Substitutions in a nanobody against a response regulator

Target, a response regulator (possibly a single domain of it): MPYRVLIVEDEIIVATEIEYVIEEMGYESVGIAADQKSALAHATQADIALVDLNLRDGPTGINIGKILAQTHGVTVAFLTANPSQLGDGVAGALGVMPKPATERDIRELMEYAAARRRAADARPPRRLRAFSSNDASLA

Starting nanobody, numbered sequentially along the chain: QVQLQESGGGLVEAGGSLRLSCLGSGLTSGLLFMGWFRQAPGKEREFVASIRGTGDRTNYADSVKGRFTISRDNAKNTVYLQMSSLKPEDTAVYYCAGHRLFEDVVWGQGTQVTVSS

The predicted pose of the binder on its target:
Amino acid sequence: MPYRVLIVEDEIIVATEIEYVIEEMGYESVGIAADQKSALAHATQADIALVDLNLRDGPTGINIGKILAQTHGVTVAFLTANPSQLGDGVAGALGVMPKPATERDIRELMEYAAARRRAADARPPRRLRAFSSNDASLA
Amino acid sequence: QVQLQESGGGLVEAGGSLRLSCLGSGLTSGLLFMGWFRQAPGKEREFVASIRGTGDRTNYADSVKGRFTISRDNAKNTVYLQMSSLKPEDTAVYYCAGHRLFEDVVWGQGTQVTVSS
Repeated sequence: MPYRVLIVEDEIIVATEIEYVIEEMGYESVGIAADQKSALAHATQADIALVDLNLRDGPTGINIGKILAQTHGVTVAFLTANPSQLGDGVAGALGVMPKPATERDIRELMEYAAARRRAADARPPRRLRAFSSNDASLA
Repeated sequence: QVQLQESGGGLVEAGGSLRLSCLGSGLTSGLLFMGWFRQAPGKEREFVASIRGTGDRTNYADSVKGRFTISRDNAKNTVYLQMSSLKPEDTAVYYCAGHRLFEDVVWGQGTQVTVSS
């Protein structure tokens, strides 16, 4: 069964590009969520989430990522134009990659996320600022 | 080059219906996304509805869900926006958009929709 991917992104063109790439890689799209309510409605159906910080309901992405990773065991990576807003990181999340992201960036991020879910050895992508917390996403 | 032309705008009473069309010409193969955005006077352009490539994936802004339907006729290279239960706040210039993966968005010229109370 392919990993199920939630895309949390309020810019529909960006979200559609990400959805296309992950589907071409063989993953299943759970959907595109543009705000916290919609994102959390999909939490139990997702294995991996790609999360932007600034969404239709404001800068709710950090909280979305925390809940998905820490409460639901979702493998979370942030993808945002403002990576510095995450400071030293979010416990349980993999890291943050700056936008704009290329197709290659998205593919590399997904390979890393999948490897981390399998507890396989993998190097983070060069464009991913990996968070020093290895505990929640590996547990 | 892809070119997009909207049609079907006009004046309609609140509660009424209208169908917009977007005709694509040029190299339409490889367009990932076709859709509709709208811009009311003094406001930012906002997403309305989209349809992915082959027509099997649609997305809608919350403000239009249940009222608008996007569809595509691949043989005619045309995307439709069926609008129903129109409200004065739907008044805007409606733009068709086409998007090839990781390239700039192609915009049409726009068509005015005016919903009177």

All structures and outcomes here come from computed predictions, and no affinity is measured.

The first mutant is Asn59Lys, in CDR2 of the starting nanobody, which serves as the parent sequence. Asn59 rests against the target's Ile12. Computed binding goes down. The lysine forms a salt bridge with target Glu19 and touches Ile32, but it leaves Ile12, and the binder's Leu32 loses contact with Glu17. The new charge pair apparently does not repay the lost packing.

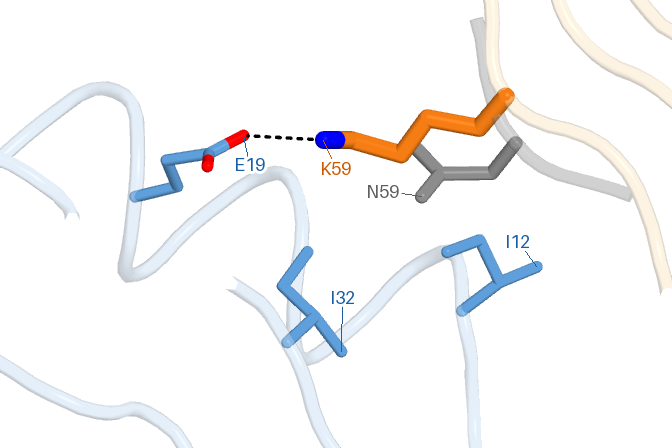
Asn59Lys, with the old side chain in gray, the new one in orange, and target Ile12, Glu19 and Ile32 in blue. These views use one predicted model apiece and draw its polar contacts as dashes; the discussion ignores those that don't recur across predictions.

Asn59Ser puts a different residue at the same position beside target Ile12. Computed binding goes down sharply. Serine only grazes Ile12. As both replacements give up close contact there, asparagine may simply have a suitable reach for this spot.

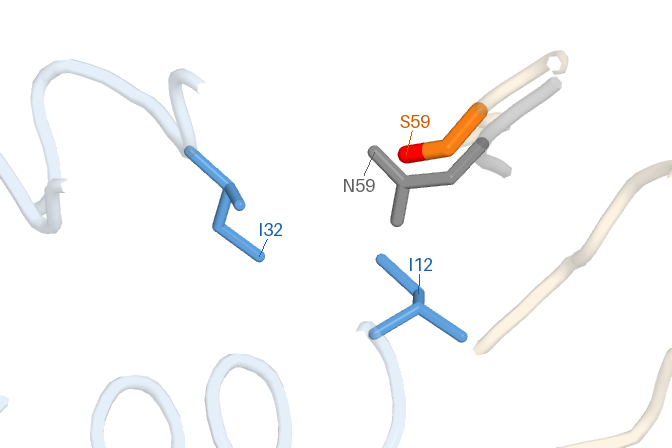
Asn59Ser with target Ile12 and Ile32.

Gly55Asn changes a CDR2 residue that has no regular contact with the target. With this substitution computed binding goes up, and the mutant becomes the parent sequence. Asn55 makes no lasting contact either, so the contacts do not explain the gain. An effect on the shape of the loop is possible.

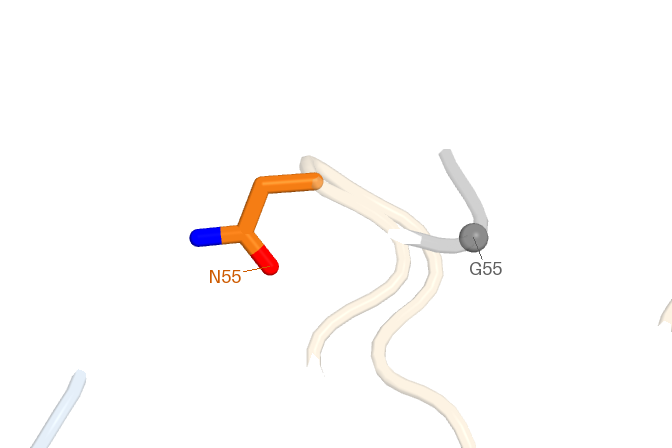
Gly55Asn, with the old binder laid onto the new pose and no target residue close enough to draw.

In CDR3, Leu101Ser replaces a leucine that lies against target Glu17 and Tyr20. Computed binding goes down by a large margin, and the parent sequence stays. The mutant cannot be placed on the target with confidence, so its contacts are unknown. Serine is probably too short to supply the hydrocarbon surface that covers the tyrosine ring.

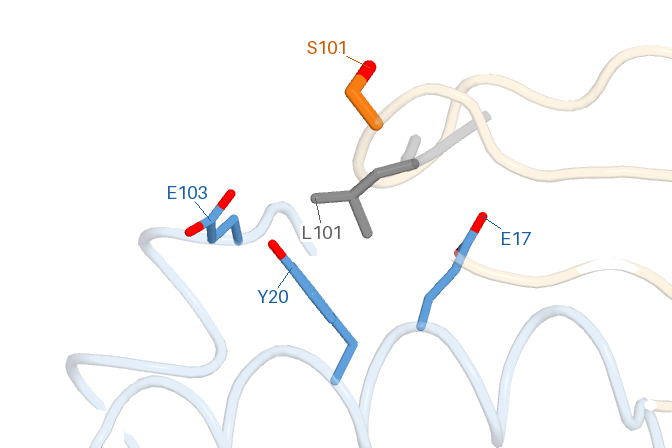
Leu101Ser with target Glu17, Tyr20 and Glu103.

Arg57Tyr acts on a CDR2 arginine that forms salt bridges with target Glu19 and Glu23. The result is that computed binding goes far down. Tyr57 finds no stable contact with the target. These glutamates sit one turn apart on a helix and form an acidic patch, which likely needs a positive charge that tyrosine cannot offer.

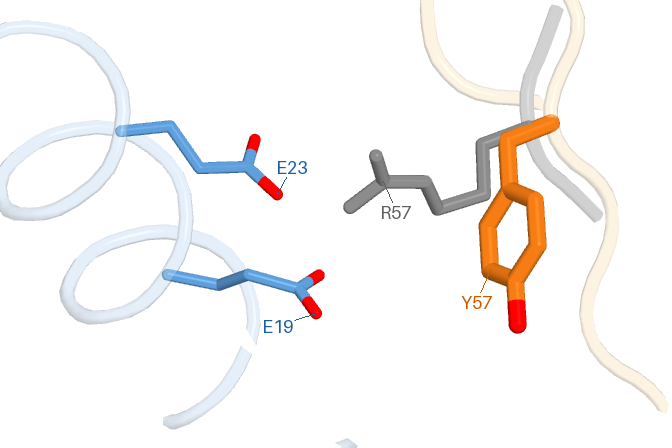
Arg57Tyr with target Glu19 and Glu23.

The next mutant, Leu32Phe, is in CDR1, where the leucine nestles against Thr16, Glu17 and Tyr20 of the target. Computed binding goes down. Phenylalanine touches the same residues, so the contacts give no clear cause. The larger, rigid ring may fit this face of the helix less well than a branched aliphatic chain.

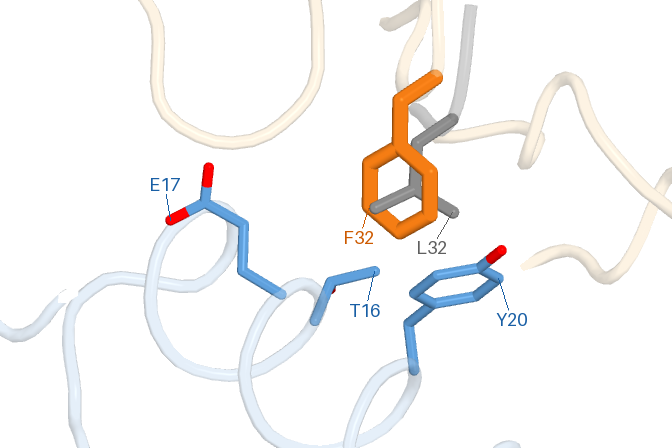
Leu32Phe with target Thr16, Glu17 and Tyr20.

Arg52Gly removes the side chain of the other CDR2 arginine paired with target Glu19 and Glu23. Here computed binding goes down steeply. Gly52 has no persistent contact. Elsewhere in the binder, Thr54 gains a hydrogen bond to Glu23 and Arg57 settles against Glu19, while framework Phe37 loses touch with Ile13. These adjustments seem unable to replace the arginine's charge and bulk.

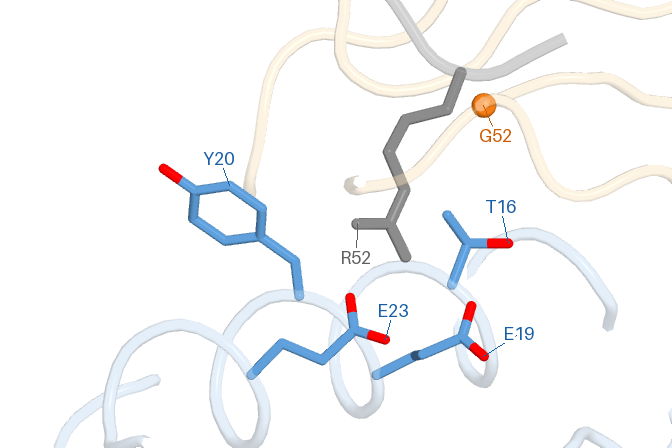
Arg52Gly with target Thr16, Glu19, Tyr20 and Glu23.

Thr54Asp, also in CDR2, replaces a threonine that just brushes target Tyr20. Computed binding goes up, and Asp54 joins Asn55 in the parent sequence. The aspartate sits more fully against Tyr20, which may account for the gain. Charge alone would not suggest this result, since the substitution adds an acid to a loop facing an acidic helix.

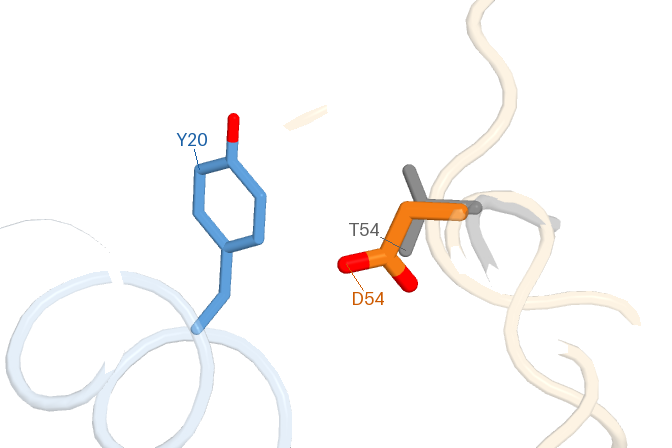
Thr54Asp with target Tyr20.

Phe102Ile alters a CDR3 residue whose backbone hydrogen-bonds to target Glu17 and which also lies against Glu17, Val21, Thr102, Glu103 and Ile106 of the target. For this mutant, computed binding goes down. Isoleucine keeps the hydrogen bond and the packing at Glu17 but loses the rest. Being hydrophobic is apparently not enough, and the ring's reach is probably needed to meet Val21 and Ile106.

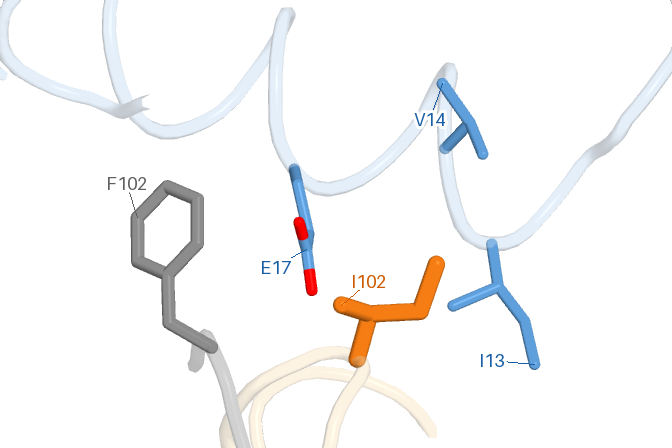
Phe102Ile, with the old binder laid onto the new pose, beside target Ile13, Val14 and Glu17.

Further along CDR3, Val105Tyr exchanges a valine that touches target Ile13. Computed binding goes down relative to the parent sequence. Tyrosine still meets Ile13 and gains no other partner. The contacts leave the loss unexplained, though a bulky ring may be awkward to accommodate here.

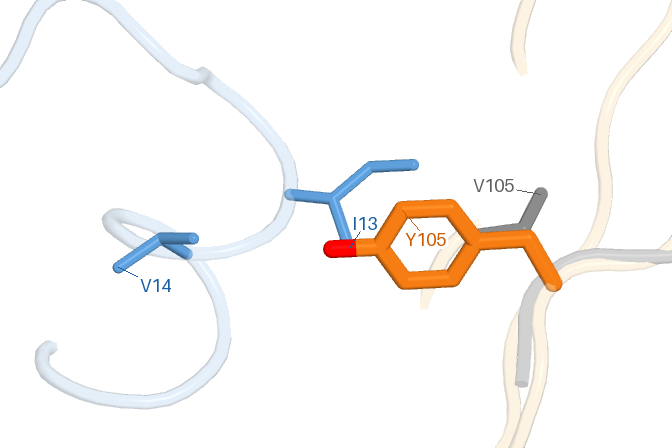
Val105Tyr with target Ile13 and Val14.

His99Asn changes a CDR3 histidine that leans on target Ile13 and Glu17 and hydrogen-bonds to the latter. Computed binding goes up, so the substitution is carried into the parent sequence alongside Asp54 and Asn55. Asn99 keeps the hydrogen bond to Glu17 and sheds the packing. The polar link seems to be what matters, and a smaller amide may provide it with less crowding.

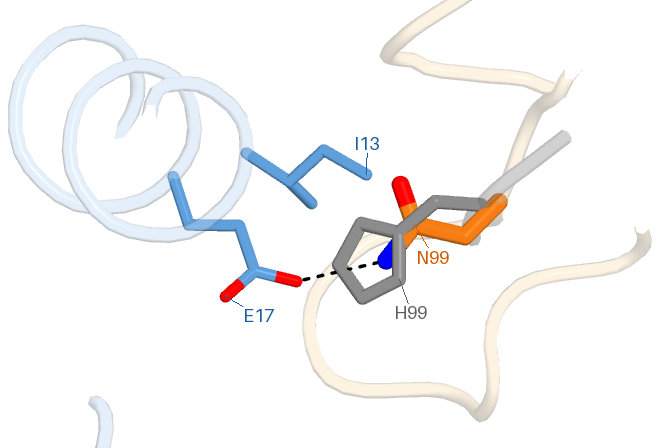
His99Asn with target Ile13 and Glu17.

Arg57Lys returns to the CDR2 arginine that bridges to target Glu19 and Glu23 and now also lies along Glu19. Computed binding stays about level, and the parent sequence keeps its arginine. Lysine preserves the salt bridges without the extra packing. Taken with the tyrosine mutant, this suggests that the position needs a positive charge on a long side chain, which either basic residue supplies.

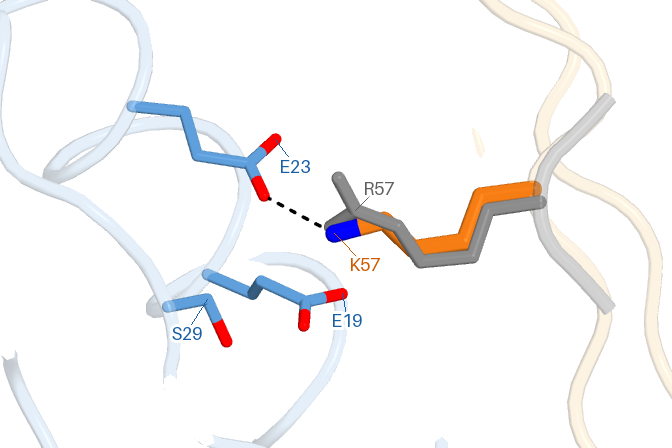
Arg57Lys with target Glu19, Glu23 and Ser29.

In CDR1, Phe33Leu replaces a ring that covers target Ile12, Ile13 and Thr16. With leucine there, computed binding goes down. Leu33 holds on to Ile13 and Thr16 but no longer reaches Ile12. The broader aromatic side chain likely shields this hydrophobic patch more completely.

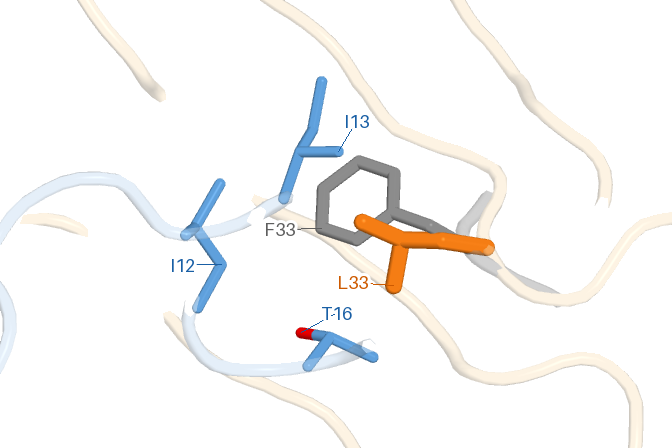
Phe33Leu with target Ile12, Ile13 and Thr16.

Leu101Lys revisits the CDR3 leucine resting on target Glu17 and Tyr20. Computed binding is essentially unchanged, and the parent sequence retains leucine. Lysine gives up Glu17, stays against Tyr20 and adds a salt bridge to target Glu103, a trade that appears to be even. Unlike serine, both leucine and lysine have enough hydrocarbon to lie along the tyrosine ring, which may be the real requirement.

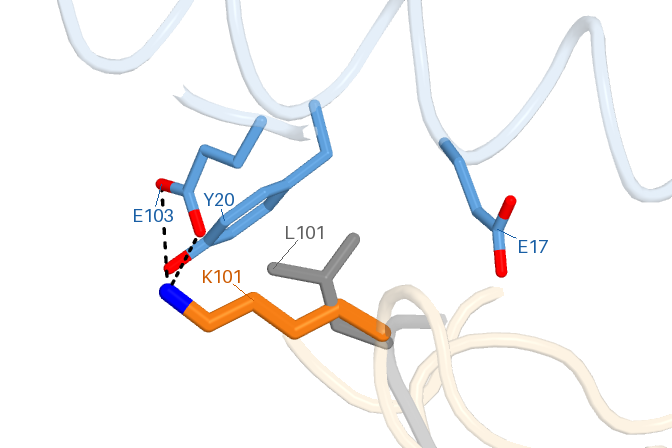
Leu101Lys with target Glu17, Tyr20 and Glu103.

Arg52Met substitutes an uncharged chain for the CDR2 arginine that presses against target Thr16 and Tyr20 while pairing with Glu19 and Glu23. Computed binding goes down, and the substitution is not kept. Methionine contacts Thr16, Glu17 and Tyr20 but forms no salt bridge. The binder's Leu101 gains contact with Glu103 and Phe102 with Ile18, while Leu32 loses Thr16 and Glu17, and Phe33 loses Ile12. The loss is milder than with glycine, although the parents differ, suggesting that both the length and the charge of arginine contribute.

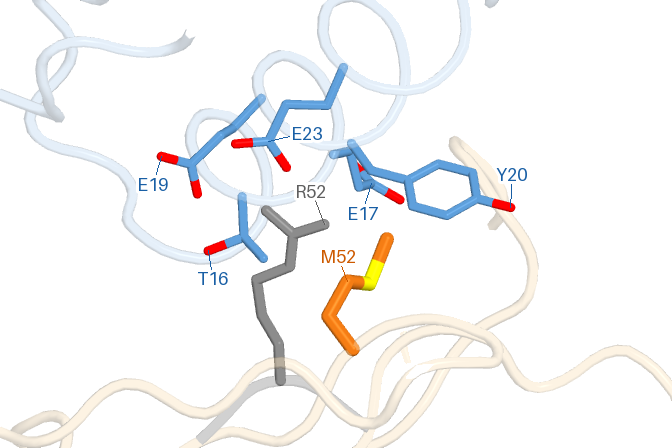
Arg52Met with target Thr16, Glu17, Glu19, Tyr20 and Glu23.

The best design overall carries Thr54Asp, Gly55Asn and His99Asn. Its computed binding is far above that of the starting nanobody, and its interface is predicted with confidence.

Final nanobody: QVQLQESGGGLVEAGGSLRLSCLGSGLTSGLLFMGWFRQAPGKEREFVASIRGDNDRTNYADSVKGRFTISRDNAKNTVYLQMSSLKPEDTAVYYCAGNRLFEDVVWGQGTQVTVSS

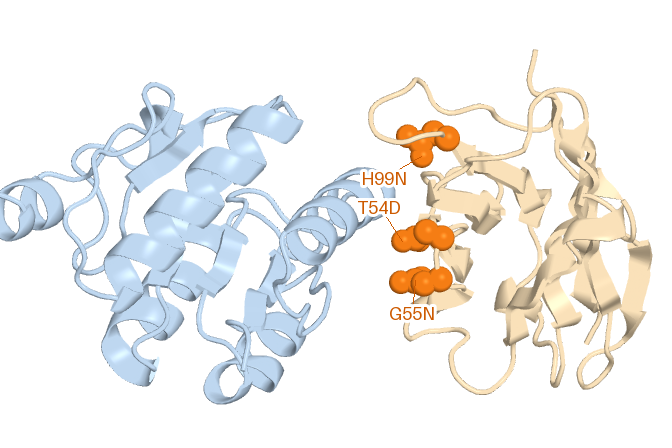
The whole final complex, with the target in pale blue, the binder in pale orange and the side chains that differ from the start as orange spheres.

The predictions favor a binder that follows the target helix from Ile12 to Glu23 and matches its changing chemistry. At the hydrophobic end, Ile12 and Ile13 are covered by the binder's Phe33, framework Phe37 and Phe47, and a compact Val105. In the middle, target Glu17 takes hydrogen bonds from Asn99 and the backbone of Phe102, whose ring extends to Val21 and Ile106. Target Tyr20 is surrounded by Leu32, Arg52, Asp54 and a leucine or lysine at binder position 101. The acidic Glu19 and Glu23 call for arginine at binder position 52 and arginine or lysine at 57. Asparagine is also preferred at 55 and 59, though neither makes steady contact in the final model.

The predictions argue against removing the positive charge at binder position 52 or 57, placing serine at 59 or 101, trading the rings at 33 and 102 for aliphatic chains, or enlarging 32 and 105 to aromatics. An added salt bridge brings no predicted gain in the mutants where it comes at the expense of existing packing.